Scientist: The target is a DUF3077 domain-containing protein from Pseudomonas, possibly just one domain of it: MDFYLKPTPEKETSDKPNTIFRIAPDVDSECLLANLSENLASANAMISDLAFDLEGSRRHVALGILQVIEVSELLANRALDIVEVR

The starting design is an 82-residue minibinder: DRRMWRRFLRVFAARARRYKEEGKLELGRIIEEFVEAKAGGEESVTITLNSGRKFVIDLAEDKSQKEALAALVDVVEAAKGE

The predicted pose of the binder on its target:
Amino acid sequence: MDFYLKPTPEKETSDKPNTIFRIAPDVDSECLLANLSENLASANAMISDLAFDLEGSRRHVALGILQVIEVSELLANRALDIVEVR
Amino acid sequence: DRRMWRRFLRVFAARARRYKEEGKLELGRIIEEFVEAKAGGEESVTITLNSGRKFVIDLAEDKSQKEALAALVDVVEAAKGE
């Protein structure tokens, strides 16, 4: 896996920006990502409530899960931004 | 994100009500003050325990829910340890 993706293969030049950015062929992707983000927000609230009731190492595990959910939500929102605007 | 905070605050408002119904009035009040301050857009909340101890929780918009929750847990545990 290459961290430096080919930095802009010249990419068939010309047509793409217009078509891709204005008519997203996957409008369903926006719906899917929005629903994913909402589900992650629900999971965030549920695991936060659980962590509040736990103590010691079990609480630490629950807080770790909360961290994973927060990061996942940020990723989902970033993907949603990419799909919606550009 | 507002929807994350809205769901979080709703869950904790319900918990505050349950504490009060169980007779755990201080714990319910602590959570209620936290919820109302964040919902009201305040950047911090000062919670005073029945013992007189004071805690300040940072609610600035750049603070994560995990950070705010950890601070709230600290206040509740201090109240339980009295």
């Amino acid at each position: 896996m290459d961290f430096y993706l080919k930095p802009t293969p010249e990419k068939e030049t010309s047509d793409k920006p217009n078509t891709i950015f204005r008519i997203a062929p996957d409008v369903d992707s926006e719906c899917l990502l929005a629903n994913l983000s909402e589900n992650l927000a629900s999971a965030n609230a549920m695991i936060s409530d659980l962590a509040f009731d736990l103590e010691g190492s079990r609480r630490h595990v629950a807080l770790g899960i909360l961290q994973v959910i927060e990061v996942s939500e940020l990723l989902a929102n970033r993907a949603l931004d990419i799909v919606e605007v550009r | 994100d507002r929807r994350m905070w809205r769901r979080f605050l709703r869950v904790f408002a319900a918990r505050a009500r349950r504490y009060k119904e169980e007779g755990k009035l201080e714990l319910g009040r602590i959570i209620e003050e936290f919820v109302e301050a964040k919902a009201g857009g305040e950047e911090s909340v000062t919670i005073t325990l029945n013992s007189g101890r004071k805690f300040v929780i940072d609610l600035a918009e750049d603070k994560s829910q995990k950070e705010a929750l950890a601070a709230l847990v600290d206040v509740v545990e201090a109240a339980k340890g009295e």

How does it sit?

Colleague: Its first and third helices lie against a helical face of the target. The first runs past the target's Glu38, Ala45 and Asp49, and the third past Glu70, Leu63 and Arg59. Side chains from both, along with the binder's Ile31 in the second helix, gather around the target's Phe52. All structures and binding changes here are computed predictions, not observations.

Scientist: What happens with asparagine in place of the binder's Arg15?

Colleague: That first-helix arginine forms salt bridges with the target's Asp49 and Asp53, hydrogen-bonds to the Asp49 backbone and rests against Phe52. Predicted affinity is much lower, and the variant has no reliable placement. Asparagine is probably too short, and lacks the charge, to engage those aspartates.

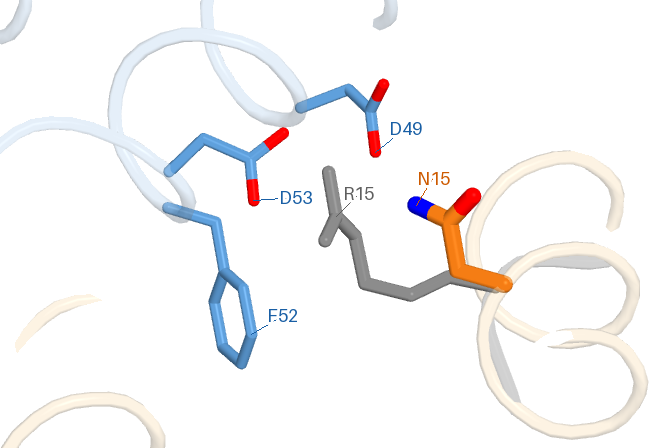
Asparagine in place of Arg15, laid onto the parent's pose, with the old side chain gray, the new one orange and the target's Asp49, Phe52 and Asp53 blue. Throughout, dashed lines are the polar contacts of just the one model drawn; only those that persist from model to model count as bonds in the text.

Scientist: And phenylalanine in place of Arg7, earlier in that helix?

Colleague: Arg7 pairs with the target's Glu38, touches Ala41 and Ser42, and hydrogen-bonds to that serine. Predicted affinity is about the same. The ring touches the same residues without the polar bonds, and the binder's Gln65 loses its backbone hydrogen bond to the target's Glu70. Packing may make up the difference.

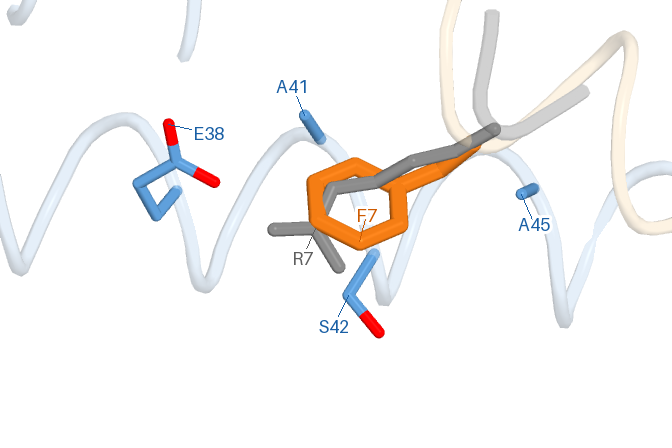
Phenylalanine in place of Arg7, with the target's Glu38, Ala41, Ser42 and Ala45.

Scientist: What about leucine in place of Val11?

Colleague: This first-helix valine lies against the target's Ala45 and Asp49. The edit leaves predicted affinity essentially unchanged. Leucine keeps the Ala45 contact but not the one with Asp49, so its extra carbon seems to add nothing useful.

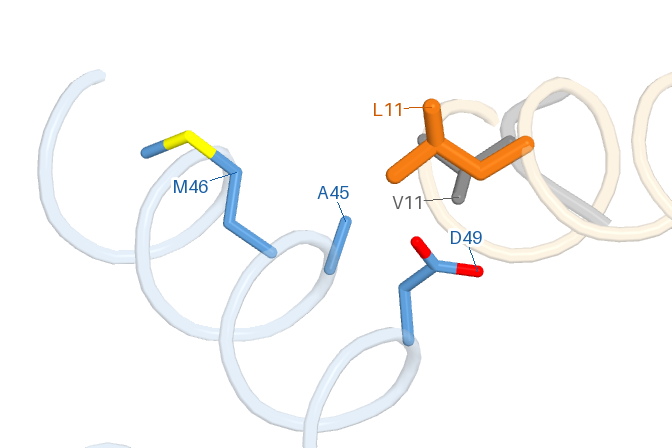
Leucine in place of Val11, with the target's Ala45, Met46 and Asp49.

Scientist: On the third helix, how does tyrosine do in place of Gln65?

Colleague: The glutamine hydrogen-bonds to the target's Asn44 and, through its backbone, to Glu70. With tyrosine, predicted affinity is lower and the binder's position becomes uncertain. A rigid ring may be unable to reproduce the flexible amide's bond to Asn44.

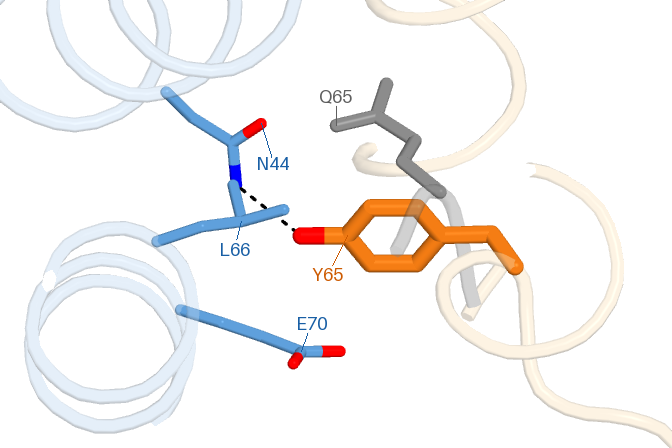
Tyrosine in place of Gln65, with the target's Asn44, Leu66 and Glu70.

Scientist: Suppose there is methionine in place of Arg7.

Colleague: The parent sequence still has the arginine, paired with the target's Glu38 and touching Ala41 and Ser42. Predicted affinity hardly moves. Methionine touches only Ala41 and Ser42, which suggests the salt bridge is dispensable. Elsewhere, the binder's Asp1 nears the like-charged Glu73 of the target, and its Val73 loses touch with the target's Arg59.

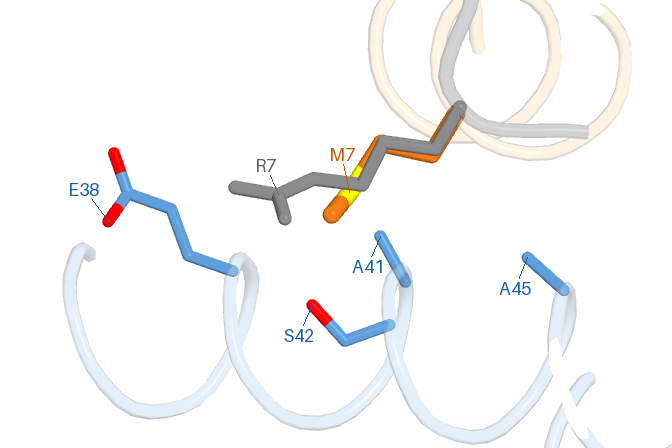
Methionine in place of Arg7, with the target's Glu38, Ala41, Ser42 and Ala45.

Scientist: What about tyrosine in place of Val11 together with valine in place of Tyr19?

Colleague: Both sit in the first helix, Val11 against the target's Ala45 and Asp49, and Tyr19 against Phe52. Predicted affinity is far lower, with no dependable bound arrangement. The new ring could crowd Ala45, or the smaller valine could uncover Phe52, but this variant cannot separate the two.

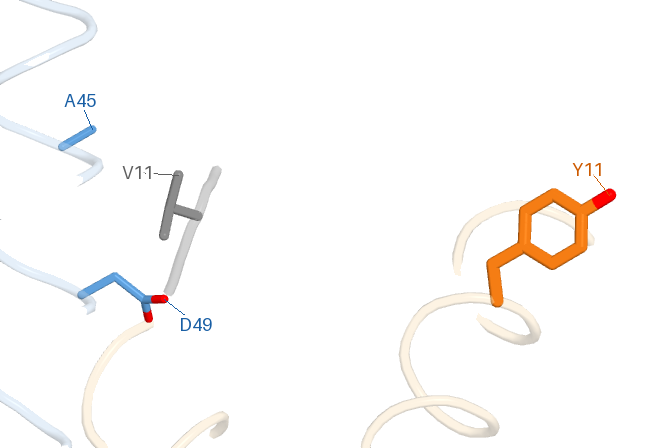
Tyrosine in place of Val11, laid onto the parent's pose, with the target's Ala45 and Asp49.

Scientist: And arginine in place of Leu69?

Colleague: That third-helix leucine nestles against the target's Ser48 and Leu63. Here predicted affinity is much lower, and the binder finds no clear placement. The likely cost is burying a charge on a largely nonpolar patch.

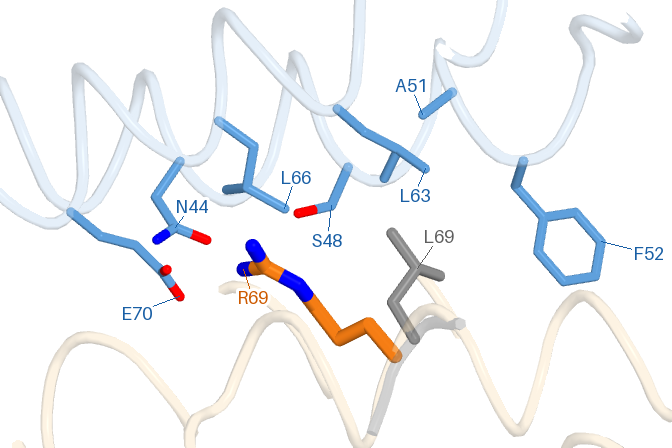
Arginine in place of Leu69, laid onto the parent's pose, with target residues including Ser48, Phe52, Leu63 and Leu66.

Scientist: How does glutamate fare in place of Arg15?

Colleague: The arginine bridges the target's Asp49 and Asp53 beside Phe52. Glutamate gives a far lower predicted affinity and no trustworthy pose. A negative charge there would presumably repel both aspartates.

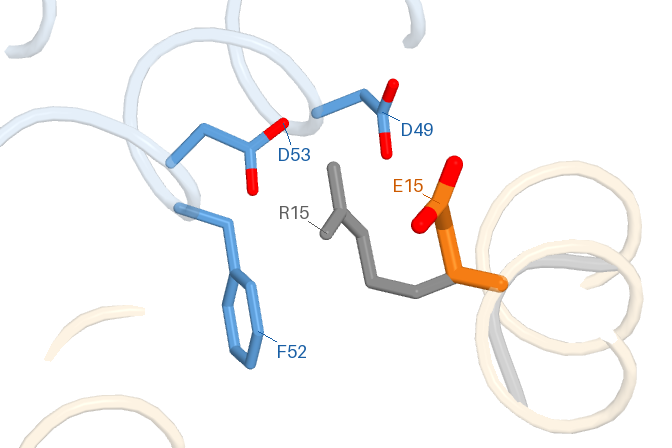
Glutamate in place of Arg15, laid onto the parent's pose, with the target's Asp49, Phe52 and Asp53.

Scientist: What does serine do in place of Ala60?

Colleague: Ala60 is in a binder loop and has no lasting contact with the target. Predicted affinity is higher, so Ser60 joins the parent sequence. The serine stays clear of the target too, although the binder's Lys66 now leans on the target's Gln67. The contacts offer no clear explanation for the gain.

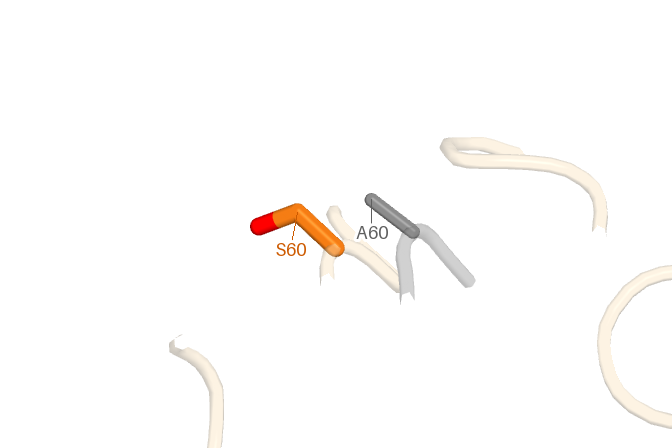
Serine in place of Ala60, with no target residue close enough to be drawn.

Scientist: What about arginine in place of Lys66, along with lysine in place of Leu69?

Colleague: In the third helix, Lys66 lies along the target's Leu63, Leu66 and Gln67, hydrogen-bonding to Gln67 and, by its backbone, to Glu70. Leu69 touches the target's Ser48 and Leu63. The pair leaves predicted affinity much lower and the pose unresolved. Given the earlier arginine at 69, I suspect the charge there, though neither edit is isolated.

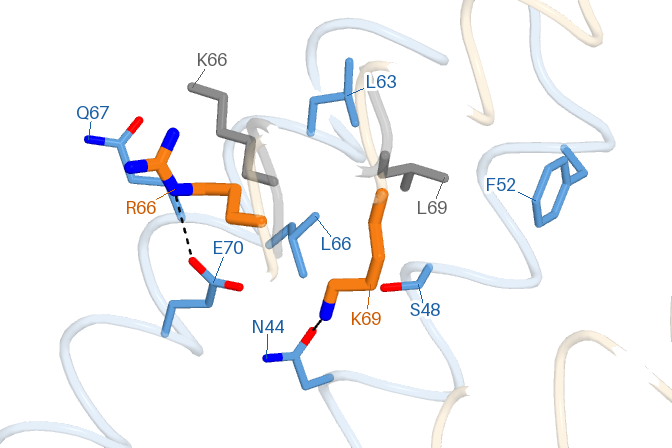
Arginine in place of Lys66 and lysine in place of Leu69, with target residues including Ser48, Leu63, Leu66, Gln67 and Glu70.

Scientist: And glutamate in place of Val73, a turn further along?

Colleague: The valine touches the target's Phe52 and Arg59. Predicted affinity is far lower, and no convincing complex emerges. Glutamate might in principle pair with Arg59, but stripping water from its charge beside Phe52 probably costs more.

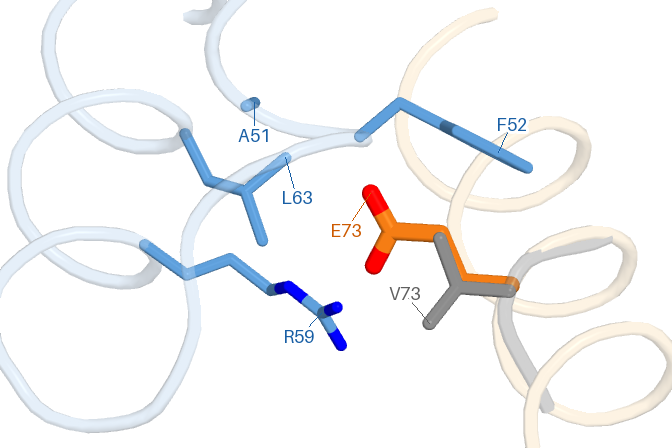
Glutamate in place of Val73, laid onto the parent's pose, with the target's Ala51, Phe52, Arg59 and Leu63.

Scientist: With Ser60 present, what does glutamate do in place of Arg15?

Colleague: The arginine still engages the target's Asp49, Asp53 and Phe52. Once again predicted affinity is much lower, with no settled placement. The loop edit does not appear to offset the likely repulsion.

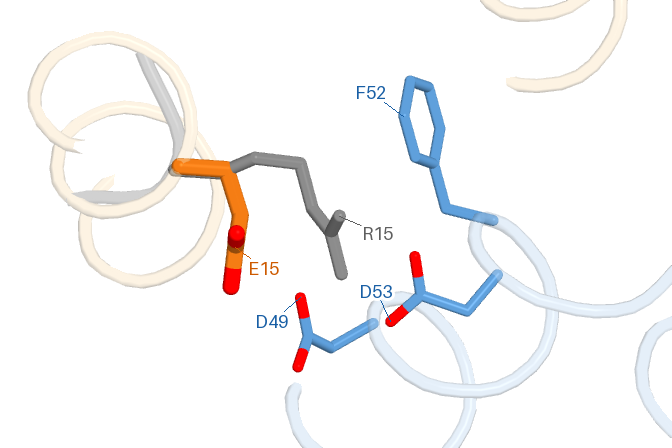
Glutamate in place of Arg15, laid onto the Ser60 parent's pose, with the target's Asp49, Phe52 and Asp53.

Scientist: How about valine in place of Arg7?

Colleague: Arginine reaches the target's Glu38, Ala41 and Ser42. For this variant, predicted affinity is lower. Valine touches only Ala41, though the binder's Met4 and Val11 pick up contacts with the target's Asn44 and Ala45, respectively. Since uncharged phenylalanine and methionine are tolerated, the trouble is more likely valine's short reach or its weaker preference for helices.

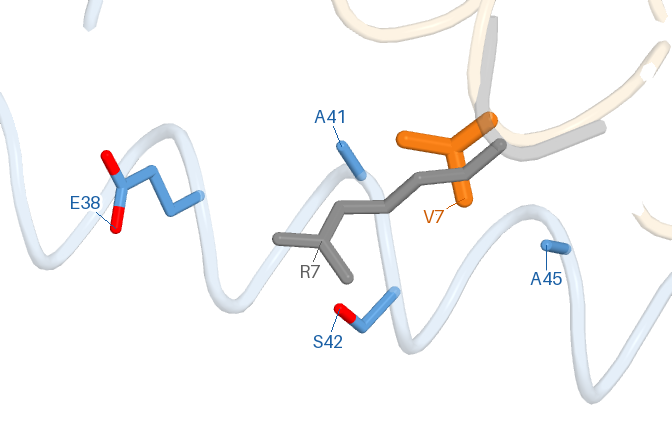
Valine in place of Arg7, with the target's Glu38, Ala41, Ser42 and Ala45.

Scientist: What happens with glutamine in place of Glu77?

Colleague: This third-helix glutamate forms a salt bridge with the target's Arg59 but also sits near Glu55, a like charge in a target loop. Predicted affinity is much higher, and Gln77 is carried forward. It rests against Glu55 and hydrogen-bonds to Arg59, so it probably removes the repulsion while keeping a polar partner.

The first helix's contacts shift too. Phe8 gains the target's Leu66, Val11 touches Ala45, and Arg18 pairs with Asp49. Meanwhile Met4 leaves the target's Glu70, Phe12 leaves Ser48, and Arg7 loses its hydrogen bond to Ser42.

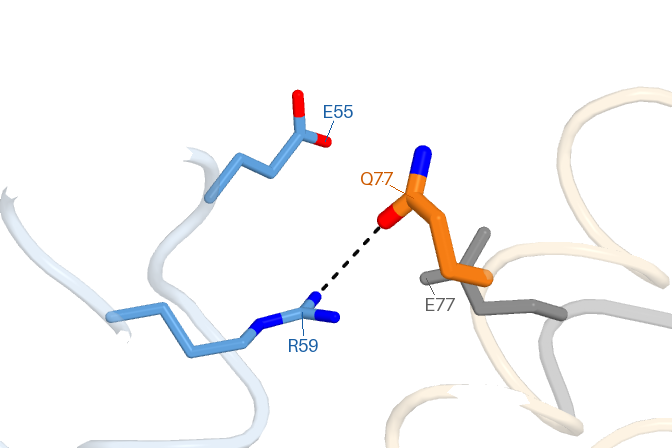
Glutamine in place of Glu77, with the target's Glu55 and Arg59.

Scientist: And alanine in place of Ile31?

Colleague: The isoleucine reaches from the second helix to the target's Phe52. With alanine, predicted affinity is far lower and the bound position is unclear. The smaller side chain may leave a cavity beside the ring, or loosen the binder's own core.

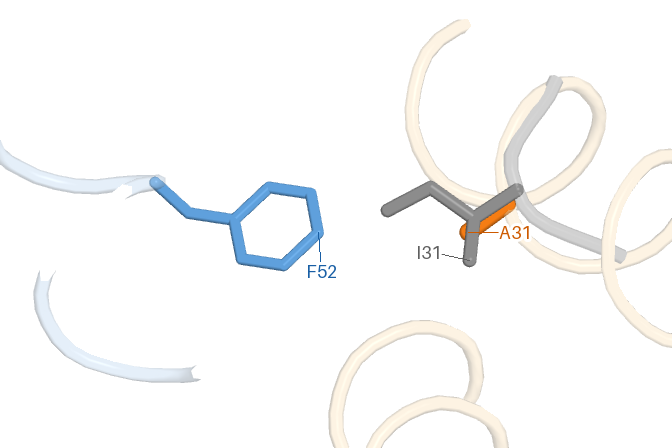
Alanine in place of Ile31, laid onto the parent's pose, with the target's Phe52.

Scientist: What about leucine in place of Phe12 and leucine in place of Val73?

Colleague: Both currently touch the target's Phe52, and Val73 also meets Arg59, including through a backbone hydrogen bond. Predicted affinity is higher, and both edits stay. Leu12 keeps the Phe52 contact, while Leu73 touches Phe52, Arg59 and now Ala51, without that hydrogen bond. The binder's Phe8 and Leu69 lose the target's Leu66 and Ala51, respectively. Shrinking one side chain while enlarging the other may improve the fit around Phe52, but neither can be credited alone.

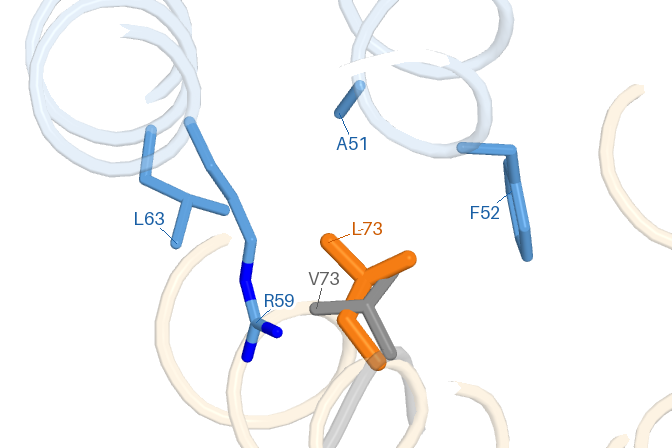
Leucine in place of Val73, with the target's Ala51, Phe52, Arg59 and Leu63.

Scientist: Which design is best overall?

Colleague: That one, which combines Leu12, Ser60, Leu73 and Gln77: DRRMWRRFLRVLAARARRYKEEGKLELGRIIEEFVEAKAGGEESVTITLNSGRKFVIDLSEDKSQKEALAALLDVVQAAKGE

Its interface is confidently modelled, and its predicted affinity is much higher than the starting design's.

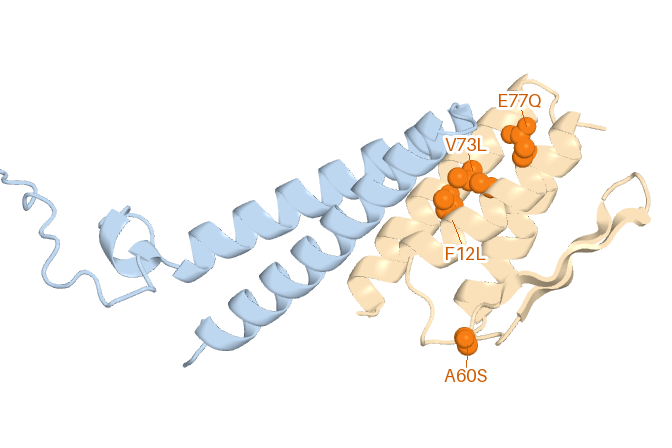
The whole final complex, with the target pale blue, the binder pale orange and the side chains that differ from the start as orange spheres.

Scientist: So what does this target want from a binder?

Colleague: The predictions favor a nonpolar cradle for the target's Phe52, built from binder positions 12, 31, 69, 72 and 73, with Leu69 also covering the target's Leu63. They argue against a charge at 69 or 73, or trimming Ile31 to alanine.

Around that cradle, they favor arginine at binder position 15 for the target's Asp49 and Asp53, rather than a short or acidic residue, and glutamine over tyrosine at 65 for its Asn44. Position 7 accepts varied side chains with enough reach, 11 takes valine or leucine, and serine is preferred at 60 for unclear reasons. At 77, they favor a neutral amide over an acid, since a salt bridge to the target's Arg59 seems not to be worth a negative charge beside its Glu55.